User: Which surface of this target, a DUF3572 domain-containing protein from Pseudorhodoplanes sp., does the nanobody cover?

Target: MLLGDLIARFDDAAVATETLMSLQDIALTNQVREAAARQDLTPGELASMAVRMFADTASDEEWVTAIGQMARTPEPGLELLRRSLIWMLAPHPAGCA

Starting nanobody: QVQLQESGGGLVQAGGSLRLSCAASGQTSSIAIMGWFRQAPGKEREFVALIYLKYGFTYYADSVQGRFTISRDNAETTVYLQMNSLKPEDTAVYYCAAKPRGTSYSESDYDYWGQGTQVTVSS

Computed backbone of the complex, before any changes:
Amino acid sequence: MLLGDLIARFDDAAVATETLMSLQDIALTNQVREAAARQDLTPGELASMAVRMFADTASDEEWVTAIGQMARTPEPGLELLRRSLIWMLAPHPAGCA
Amino acid sequence: QVQLQESGGGLVQAGGSLRLSCAASGQTSSIAIMGWFRQAPGKEREFVALIYLKYGFTYYADSVQGRFTISRDNAETTVYLQMNSLKPEDTAVYYCAAKPRGTSYSESDYDYWGQGTQVTVSS
């Protein structure tokens, strides 16, 4: 499966919802539910958005890291979703100086 | 090249509201994120809010969550910051910033900045 095909599968909110439920990460799932409520979206719609936002916005360095992590798992779709959500929901960095 | 112009700052009593605007011009189709930062006298510039223009996803600093709302008008590449329940600690120069697609997600990667607009909240 090509990377672009994997990303496109997440345009289907039902696919995104099923994958989100498969994460088995209670803390991240709670963050997703809270963030989705603030955005007036379902958790599946937020998950779909996160994959698209990562694909369209992430830097080359962020992509190299994501691809490396996806290659280390039998479930690259779960890893793509997990990384996209962490990336989207990360606190904006506080200034160091 | 992108130019950013803030407006809407001013003096307001505590508990009041202001709405800031930031209009982008130039090569605006490359902009992925617009956001607001603020700097109070003697303090470091701090993040306030951002919006992903294409997707409408918003993110807020904890100190403003629930009081401030960032929004967009993609037809004119303009973002707004609705500031409600203002407190004296919100007093700062507010800066608009923009980040193009494909740059790393950090404060230092905002390529474009406005000149700032003063917000003063009196008690």

Advisor: It covers a mostly helical surface where target Leu46, Met49, Met53, Trp87 and Met88 form a hydrophobic patch, with polar Gln39, Asp56, Thr57 and Glu62 nearby. CDR2 makes most of the contacts, and CDR3 adds backbone hydrogen bonds. All structures and binding effects here are computed predictions, not laboratory measurements. Numbering runs sequentially along each chain, following no antibody scheme.

User: What does Tyr52Phe/Phe57Tyr/Thr58His do in CDR2?

Advisor: Predicted affinity increases greatly, and this mutant becomes the incumbent, the design that further mutations build on. Phe52 keeps target Met53 and Trp87 and adds Thr57, while Tyr57 covers the same residues as before. His58 retains the backbone hydrogen bond to target Gln39 and adds packing and a side-chain bond there. Elsewhere, binder Tyr105 reaches target Met88, and binder Tyr110 bonds to target His92. The credit cannot be divided among the mutations.

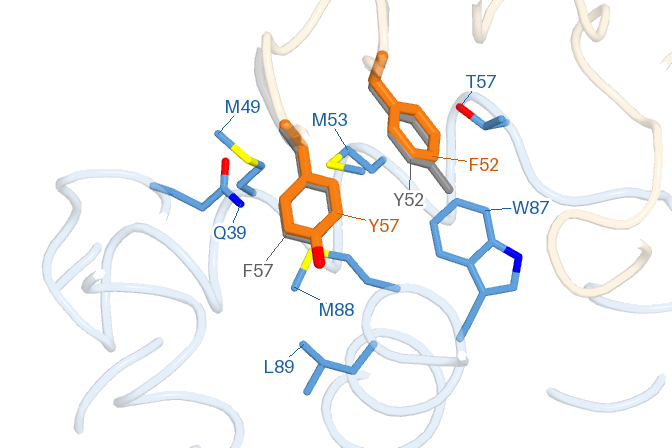
Phe57Tyr and Tyr52Phe, with old side chains gray, new ones orange, and target residues including Met53, Thr57 and Trp87 blue. Throughout, dashed lines are the polar contacts of just the one model drawn; the description keeps to bonds found in a majority of the models.

User: And Lys54Arg/Gly56Ser/Tyr105Phe?

Advisor: It is a far poorer predicted binder. Arg54 preserves the salt bridge to target Asp56, and position 56 stays marginal. Phe105, lacking a hydroxyl, loses the hydrogen bond to the target Met88 backbone, which may contribute. Binder Tyr110 also leaves target His92.

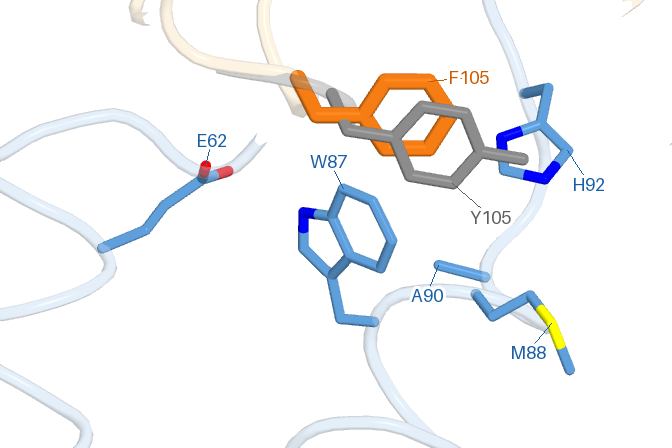
Tyr105Phe beside target Trp87, Met88 and His92.

User: What about Thr103Tyr/Ser104Pro in CDR3?

Advisor: The modelled interface improves, and both mutations carry forward. Thr103 only grazed the target and Ser104 bonded to its Glu62; now both new rings rest against target Trp87. The pose shifts, and binder Arg101 gains a salt bridge to target Asp60. Covering the tryptophan plausibly helps offset the lost bonds to Glu62.

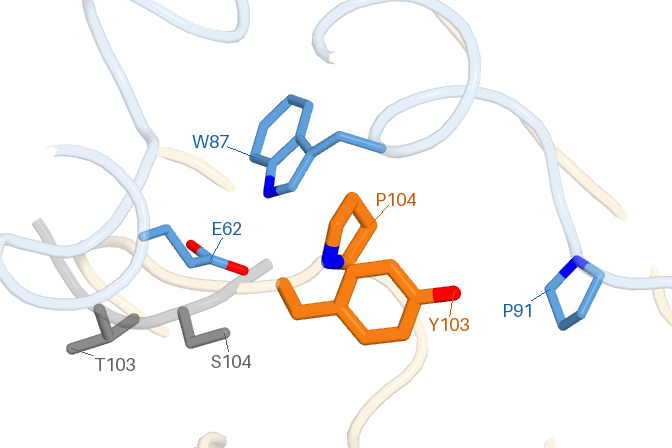
Thr103Tyr and Ser104Pro near target Glu62, Trp87 and Pro91, with the old binder overlaid on the new pose.

User: How does Phe52Gly/Tyr55Gln/Gly102Pro/Tyr103Lys fare?

Advisor: The calculation strongly disfavors it and finds no reliable pose. It removes rings that cover target Met49, Met53 and Trp87. Proline also constrains the binder backbone where Gly102 bonds to target Thr57, so several causes are possible.

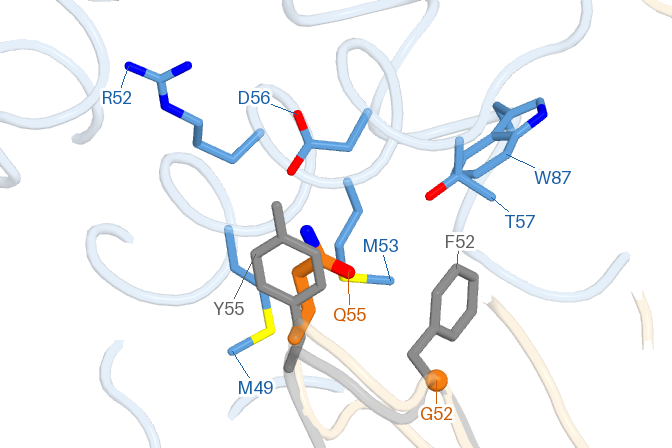
Tyr55Gln and Phe52Gly on the incumbent's pose, near target Met49, Met53 and Trp87.

User: Tyr55Leu/Tyr57Asn/Pro104Ile?

Advisor: Predicted affinity decreases sharply, and the placement is uncertain. In the incumbent, Tyr55 bonds to target Asp56, Tyr57 lies across the methionine patch, and Pro104 meets target Trp87. Leucine cannot supply that bond, and small, polar asparagine probably covers methionines poorly.

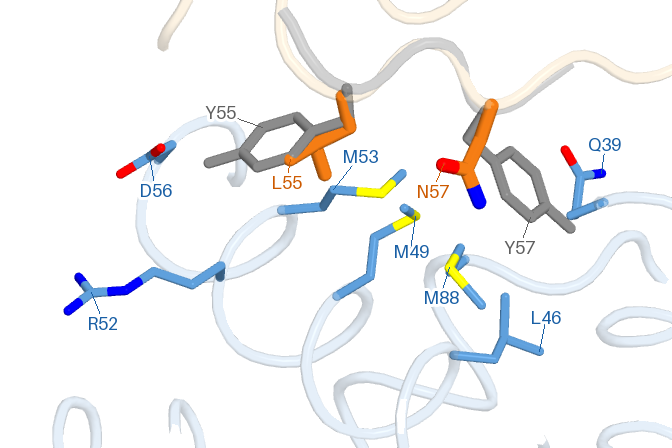
Tyr57Asn and Tyr55Leu on the incumbent's pose, near target Met49, Met53 and Asp56.

User: What happens with Tyr55His/Tyr57Asn/Gly102Glu/Tyr105Ala?

Advisor: This is predicted to be highly deleterious, leaving no trustworthy pose. Both CDR2 side chains shrink, and Gly102 acquires a charge beside target Thr57. Alanine also removes the ring that lay along target Met88 to Pro91, likely weakening a second area of contact.

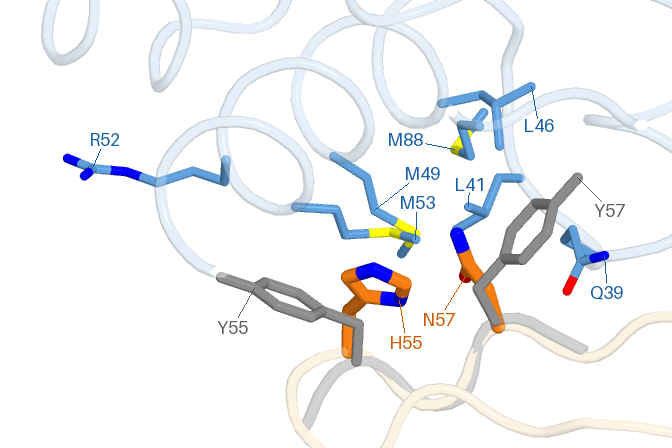
Tyr57Asn and Tyr55His on the incumbent's pose, near target Leu46, Met49 and Met53.

User: And Ala32Ser/Phe52Tyr/Tyr55Arg/Tyr103Asn?

Advisor: It is a much poorer predicted binder and cannot be placed with confidence. Ala32 in CDR1 had little contact to lose. Arg55 would put positive charge near target Arg52, and Asn103 gives up the ring on target Trp87; either might hurt.

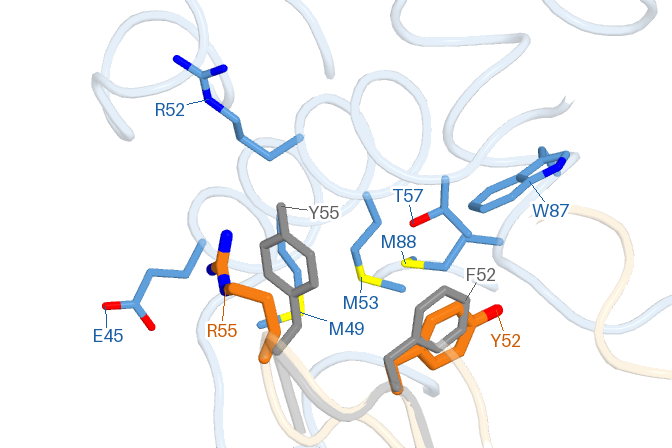
Tyr55Arg and Phe52Tyr on the incumbent's pose, near target Arg52, Met53 and Trp87.

User: What comes of Phe52Trp/Gly56Lys/Pro104Tyr/Tyr105Trp?

Advisor: The modelled interface deteriorates badly. Positions 52 and 56 keep their partners, but the binder moves, Tyr104 loses target Trp87, and Trp105 meets target His92 instead of Met88 through Pro91. The salt bridge to target Asp60 also disappears. Together, these larger residues may not fit the earlier pose.

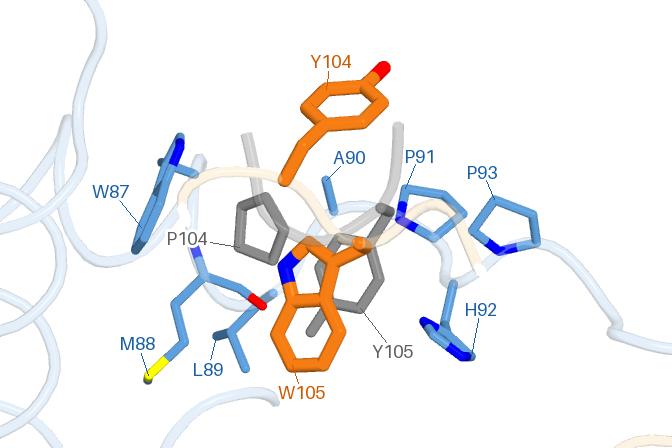
Tyr105Trp and Pro104Tyr beside target Trp87 through Pro93.

User: How about Tyr59Glu/Lys99Leu/Arg101Lys/Tyr105Trp?

Advisor: This is a better predicted binder and becomes the incumbent. Glu59 trades contact with target Ala90 for a salt bridge to Arg38. Lys101 keeps the bridge to target Asp60 while lying along Thr57, Ala58 and Ser59, and Leu99 makes only glancing contact. Trp105 bonds to the backbone of target Met88 and Leu89 and rests on Leu89 through Pro91. Binder Gly102 gains a bond to target Trp87. Tyr105Trp also appears in the previous mutant, so its value may depend on its neighbors.

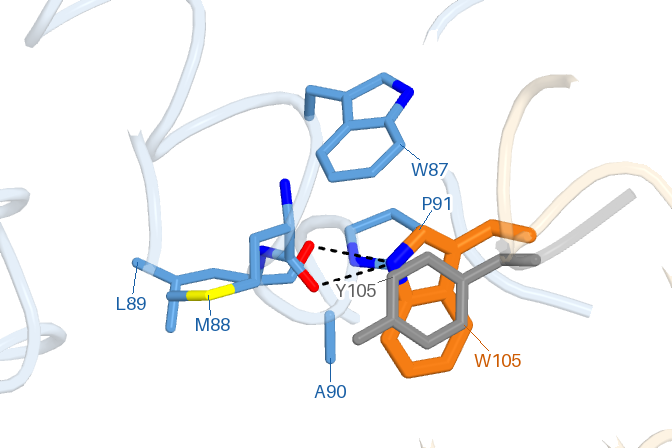
Tyr105Trp beside target Trp87 through Pro91.

User: Phe52Tyr/Pro100Arg/Lys101Ile/Gly102Asn?

Advisor: Predicted affinity decreases steeply. Tyr52 bonds to target Thr57 but leaves Trp87, Arg100 finds no stable partner, and uncharged Ile101 cannot pair with target Asp60. Asn102 keeps the backbone bond to target Thr57 but loses the one to Trp87. In the altered pose, the bridge to target Arg38 breaks too.

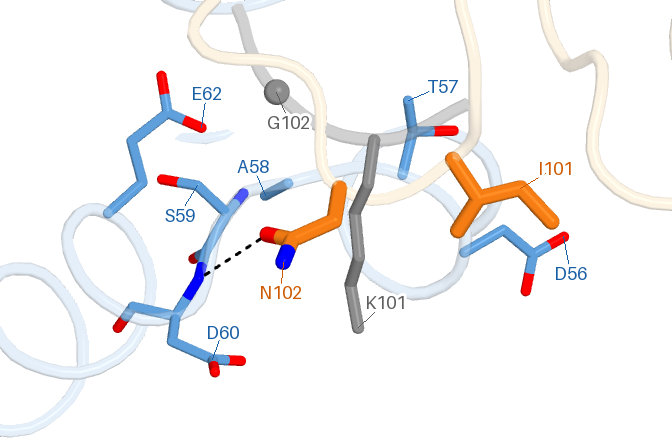
Gly102Asn and Lys101Ile near target Thr57, Ser59 and Asp60.

User: What does Tyr55Asp/Gly56Asn/Glu59Lys/Gly102Pro do?

Advisor: It is heavily disfavored by the calculation, with no dependable pose. Repulsion is a plausible reason: Asp55 replaces a hydrogen-bond partner of acidic target Asp56, and Lys59 reverses the charge facing target Arg38. Pro102 also lacks the backbone NH that glycine can donate.

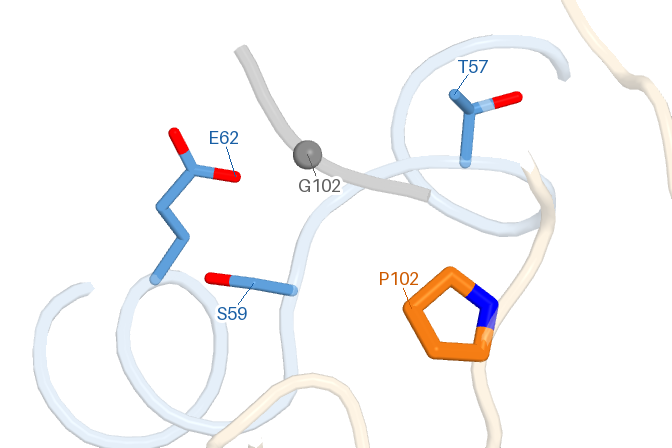
Gly102Pro on the incumbent's pose, near target Thr57, Ser59 and Glu62.

User: And Phe52Leu/Lys54Arg/Gly102Thr?

Advisor: The modelled interface deteriorates severely. Arg54 still pairs with target Asp56, but Leu52 keeps only target Met53, and Thr102 loses the backbone bonds to target Thr57 and Trp87. As the binder shifts, its Tyr55 and Tyr57 lose some hydrophobic contact. Position 102 may have little room for a branched side chain.

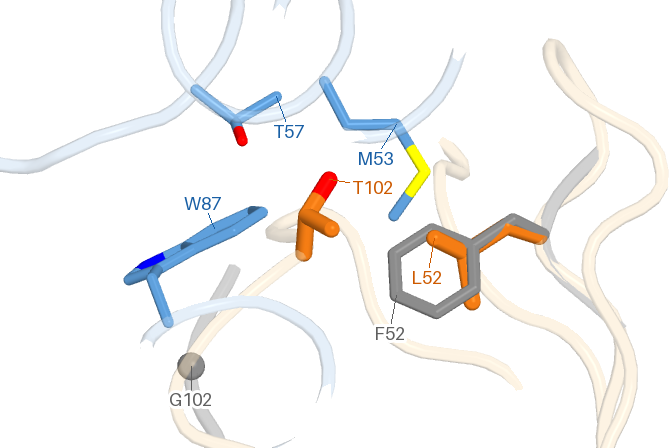
Gly102Thr and Phe52Leu near target Met53, Thr57 and Trp87, with the old binder overlaid on the new pose.

User: What about Ile33Phe/Lys54Arg/Trp105Phe?

Advisor: The combination is predicted to be very deleterious. Phe33 gains packing against target Met53 and Thr57, and Arg54 keeps its salt bridge, but binder Phe52 and Gly102 lose target Trp87. Phe105 merely brushes the target and forms no hydrogen bonds, suggesting that this position needs a donor as well as a ring.

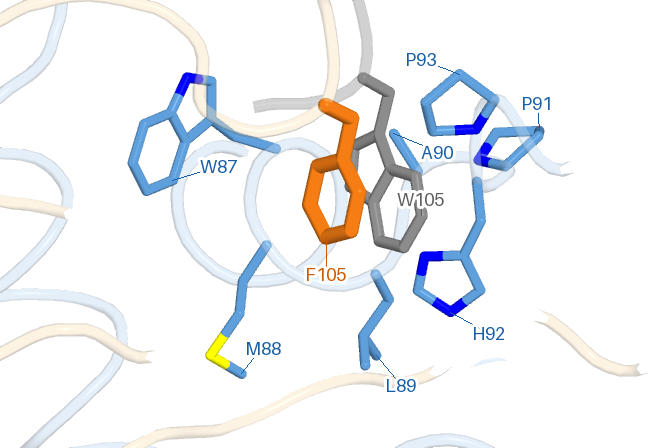
Trp105Phe near target Met88, Leu89 and Pro91.

User: Phe52Leu/Glu59Leu/Tyr103Val?

Advisor: It is a far poorer predicted binder, without a reliable placement. Leu59 cannot form the salt bridge to target Arg38, and the other mutations remove rings from target Trp87. Hydrophobicity alone seems insufficient across these sites.

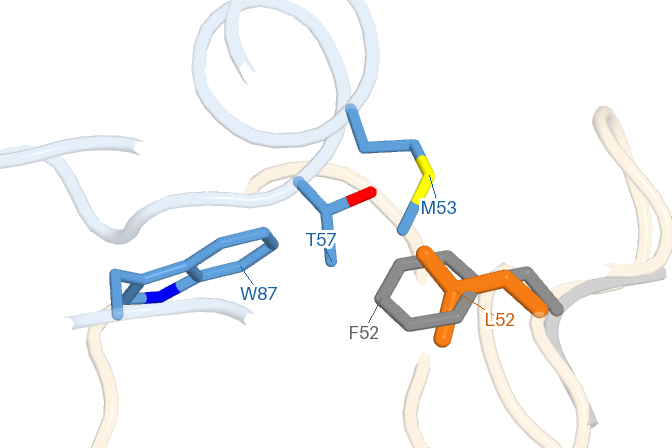
Phe52Leu on the incumbent's pose, near target Met53, Thr57 and Trp87.

User: How does Tyr57Val/Glu59Trp/Gly102Ala/Pro104Ser compare?

Advisor: Predicted affinity decreases greatly. Val57 retains only target Met53 from the tyrosine's broad footprint, and Trp59 swaps the salt bridge for contact with target Ala35 and Leu89. The pose changes, Ala102 and Ser104 have no lasting contacts, and binder Trp105 loses its bonds to the target backbone.

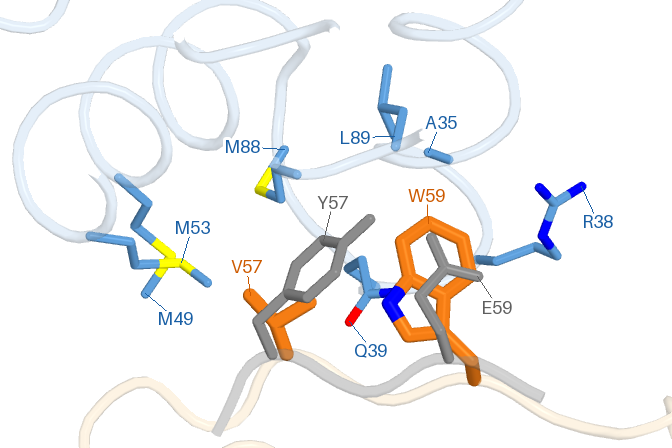
Tyr57Val and Glu59Trp near target Ala35, Arg38, Met53 and Leu89.

User: And Lys54Gly/Leu99Ile/Gly102Asp?

Advisor: The calculation disfavors it by a wide margin. Gly54 forfeits the bridge to target Asp56, and Ile99 loses an already faint contact. Asp102 still bonds to target Thr57 but sits near Asp60, where like charges probably repel. The binder shifts and loses its bridge to target Arg38.

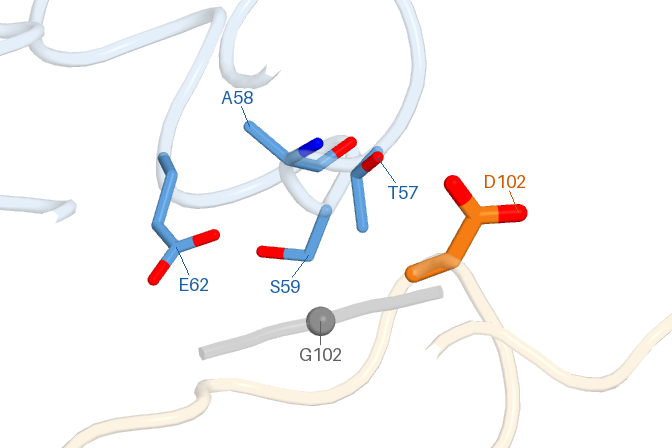
Gly102Asp near target Thr57, Ser59 and Glu62.

User: What happens with Tyr55Phe/Glu59Arg/Leu99Ile/Tyr103Ile?

Advisor: A strongly deleterious effect is predicted, and no convincing pose emerges. Phe55 lacks the hydroxyl for target Asp56, Arg59 would face the like charge of target Arg38, and Ile103 replaces a ring on target Trp87. Which matters most is unresolved.

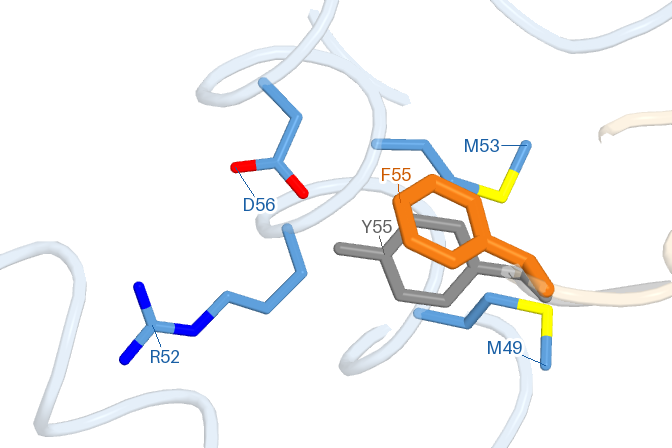
Tyr55Phe on the incumbent's pose, near target Met49, Arg52, Met53 and Asp56.

User: Tyr55His/Tyr57Phe/Gly102Ser/Pro104Asn?

Advisor: The modelled interface deteriorates sharply. Phe57 keeps the tyrosine's partners, and His55 still bonds to target Asp56, though it leaves Met49. Ser102 and Asn104 both lose target Trp87, and the shifted pose lacks the bridge to target Arg38, so the damage may lie largely outside position 57.

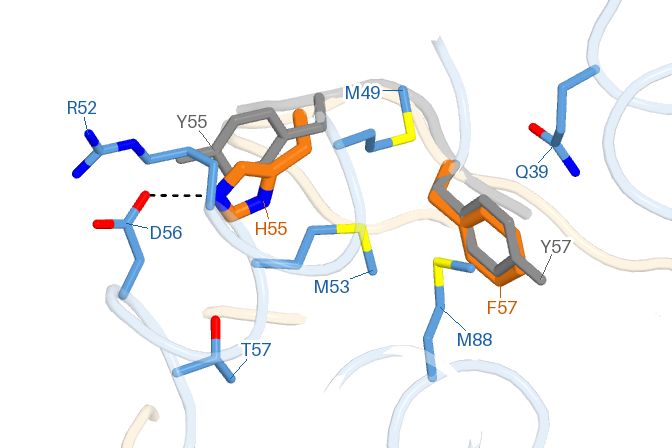
Tyr57Phe and Tyr55His near target Met49, Met53 and Asp56.

User: How about Ile33Gly/Tyr57Asn/Pro104Ala?

Advisor: It is a much poorer predicted binder, with an unresolved pose. Binder Ile33 hardly reached the target, so the likelier costs are reduced coverage of the target methionines by Asn57 and of target Trp87 by Ala104.

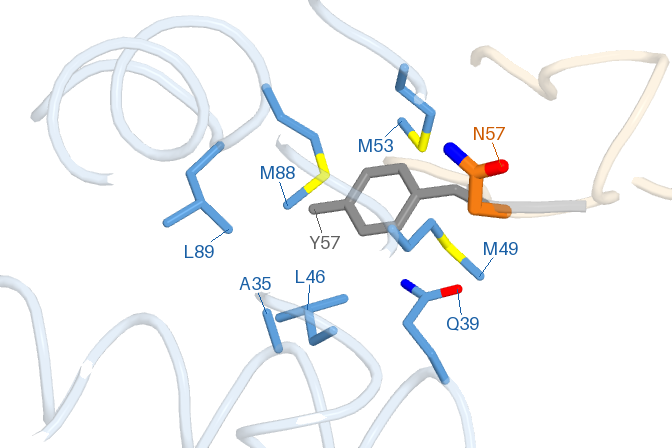
Tyr57Asn on the incumbent's pose, near target Leu46, Met49, Met53 and Met88.

User: Which design is best overall?

Advisor: The incumbent carrying Tyr52Phe/Phe57Tyr/Thr58His, Thr103Tyr/Ser104Pro and Tyr59Glu/Lys99Leu/Arg101Lys/Tyr105Trp is a far better predicted binder than the start, with a confidently modelled interface.

Its sequence: QVQLQESGGGLVQAGGSLRLSCAASGQTSSIAIMGWFRQAPGKEREFVALIFLKYGYHEYADSVQGRFTISRDNAETTVYLQMNSLKPEDTAVYYCAALPKGYPWSESDYDYWGQGTQVTVSS

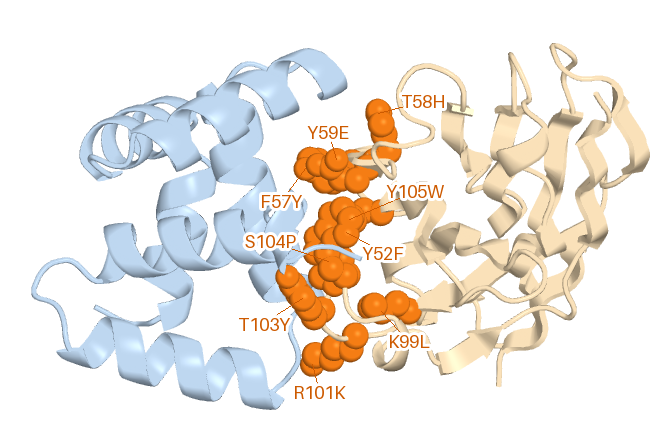
The final complex, with the target pale blue, the binder pale orange, and side chains that differ from the start as orange spheres.

User: What does this target want from a binder?

Advisor: The predictions favor rings over its hydrophobic patch: binder Phe52, Tyr55 and Tyr57 on the target methionines, and binder Tyr103 and Pro104 on target Trp87. Position 105 suits an aromatic hydrogen-bond donor, tryptophan or tyrosine, against the target backbone around Met88. Around the patch, they favor complementary polar groups, with binder Lys54, His58, Glu59 and Lys101 meeting target Asp56, Gln39, Arg38 and Asp60, respectively. Binder Gly102 lets the loop backbone bond to target Thr57 and Trp87.

They disfavor mutants that shrink the CDR2 aromatics, replace Gly102 or Pro104, remove the donor at 105, or bring like charges together. Because every mutation is accompanied by others, these preferences are inferences from combinations.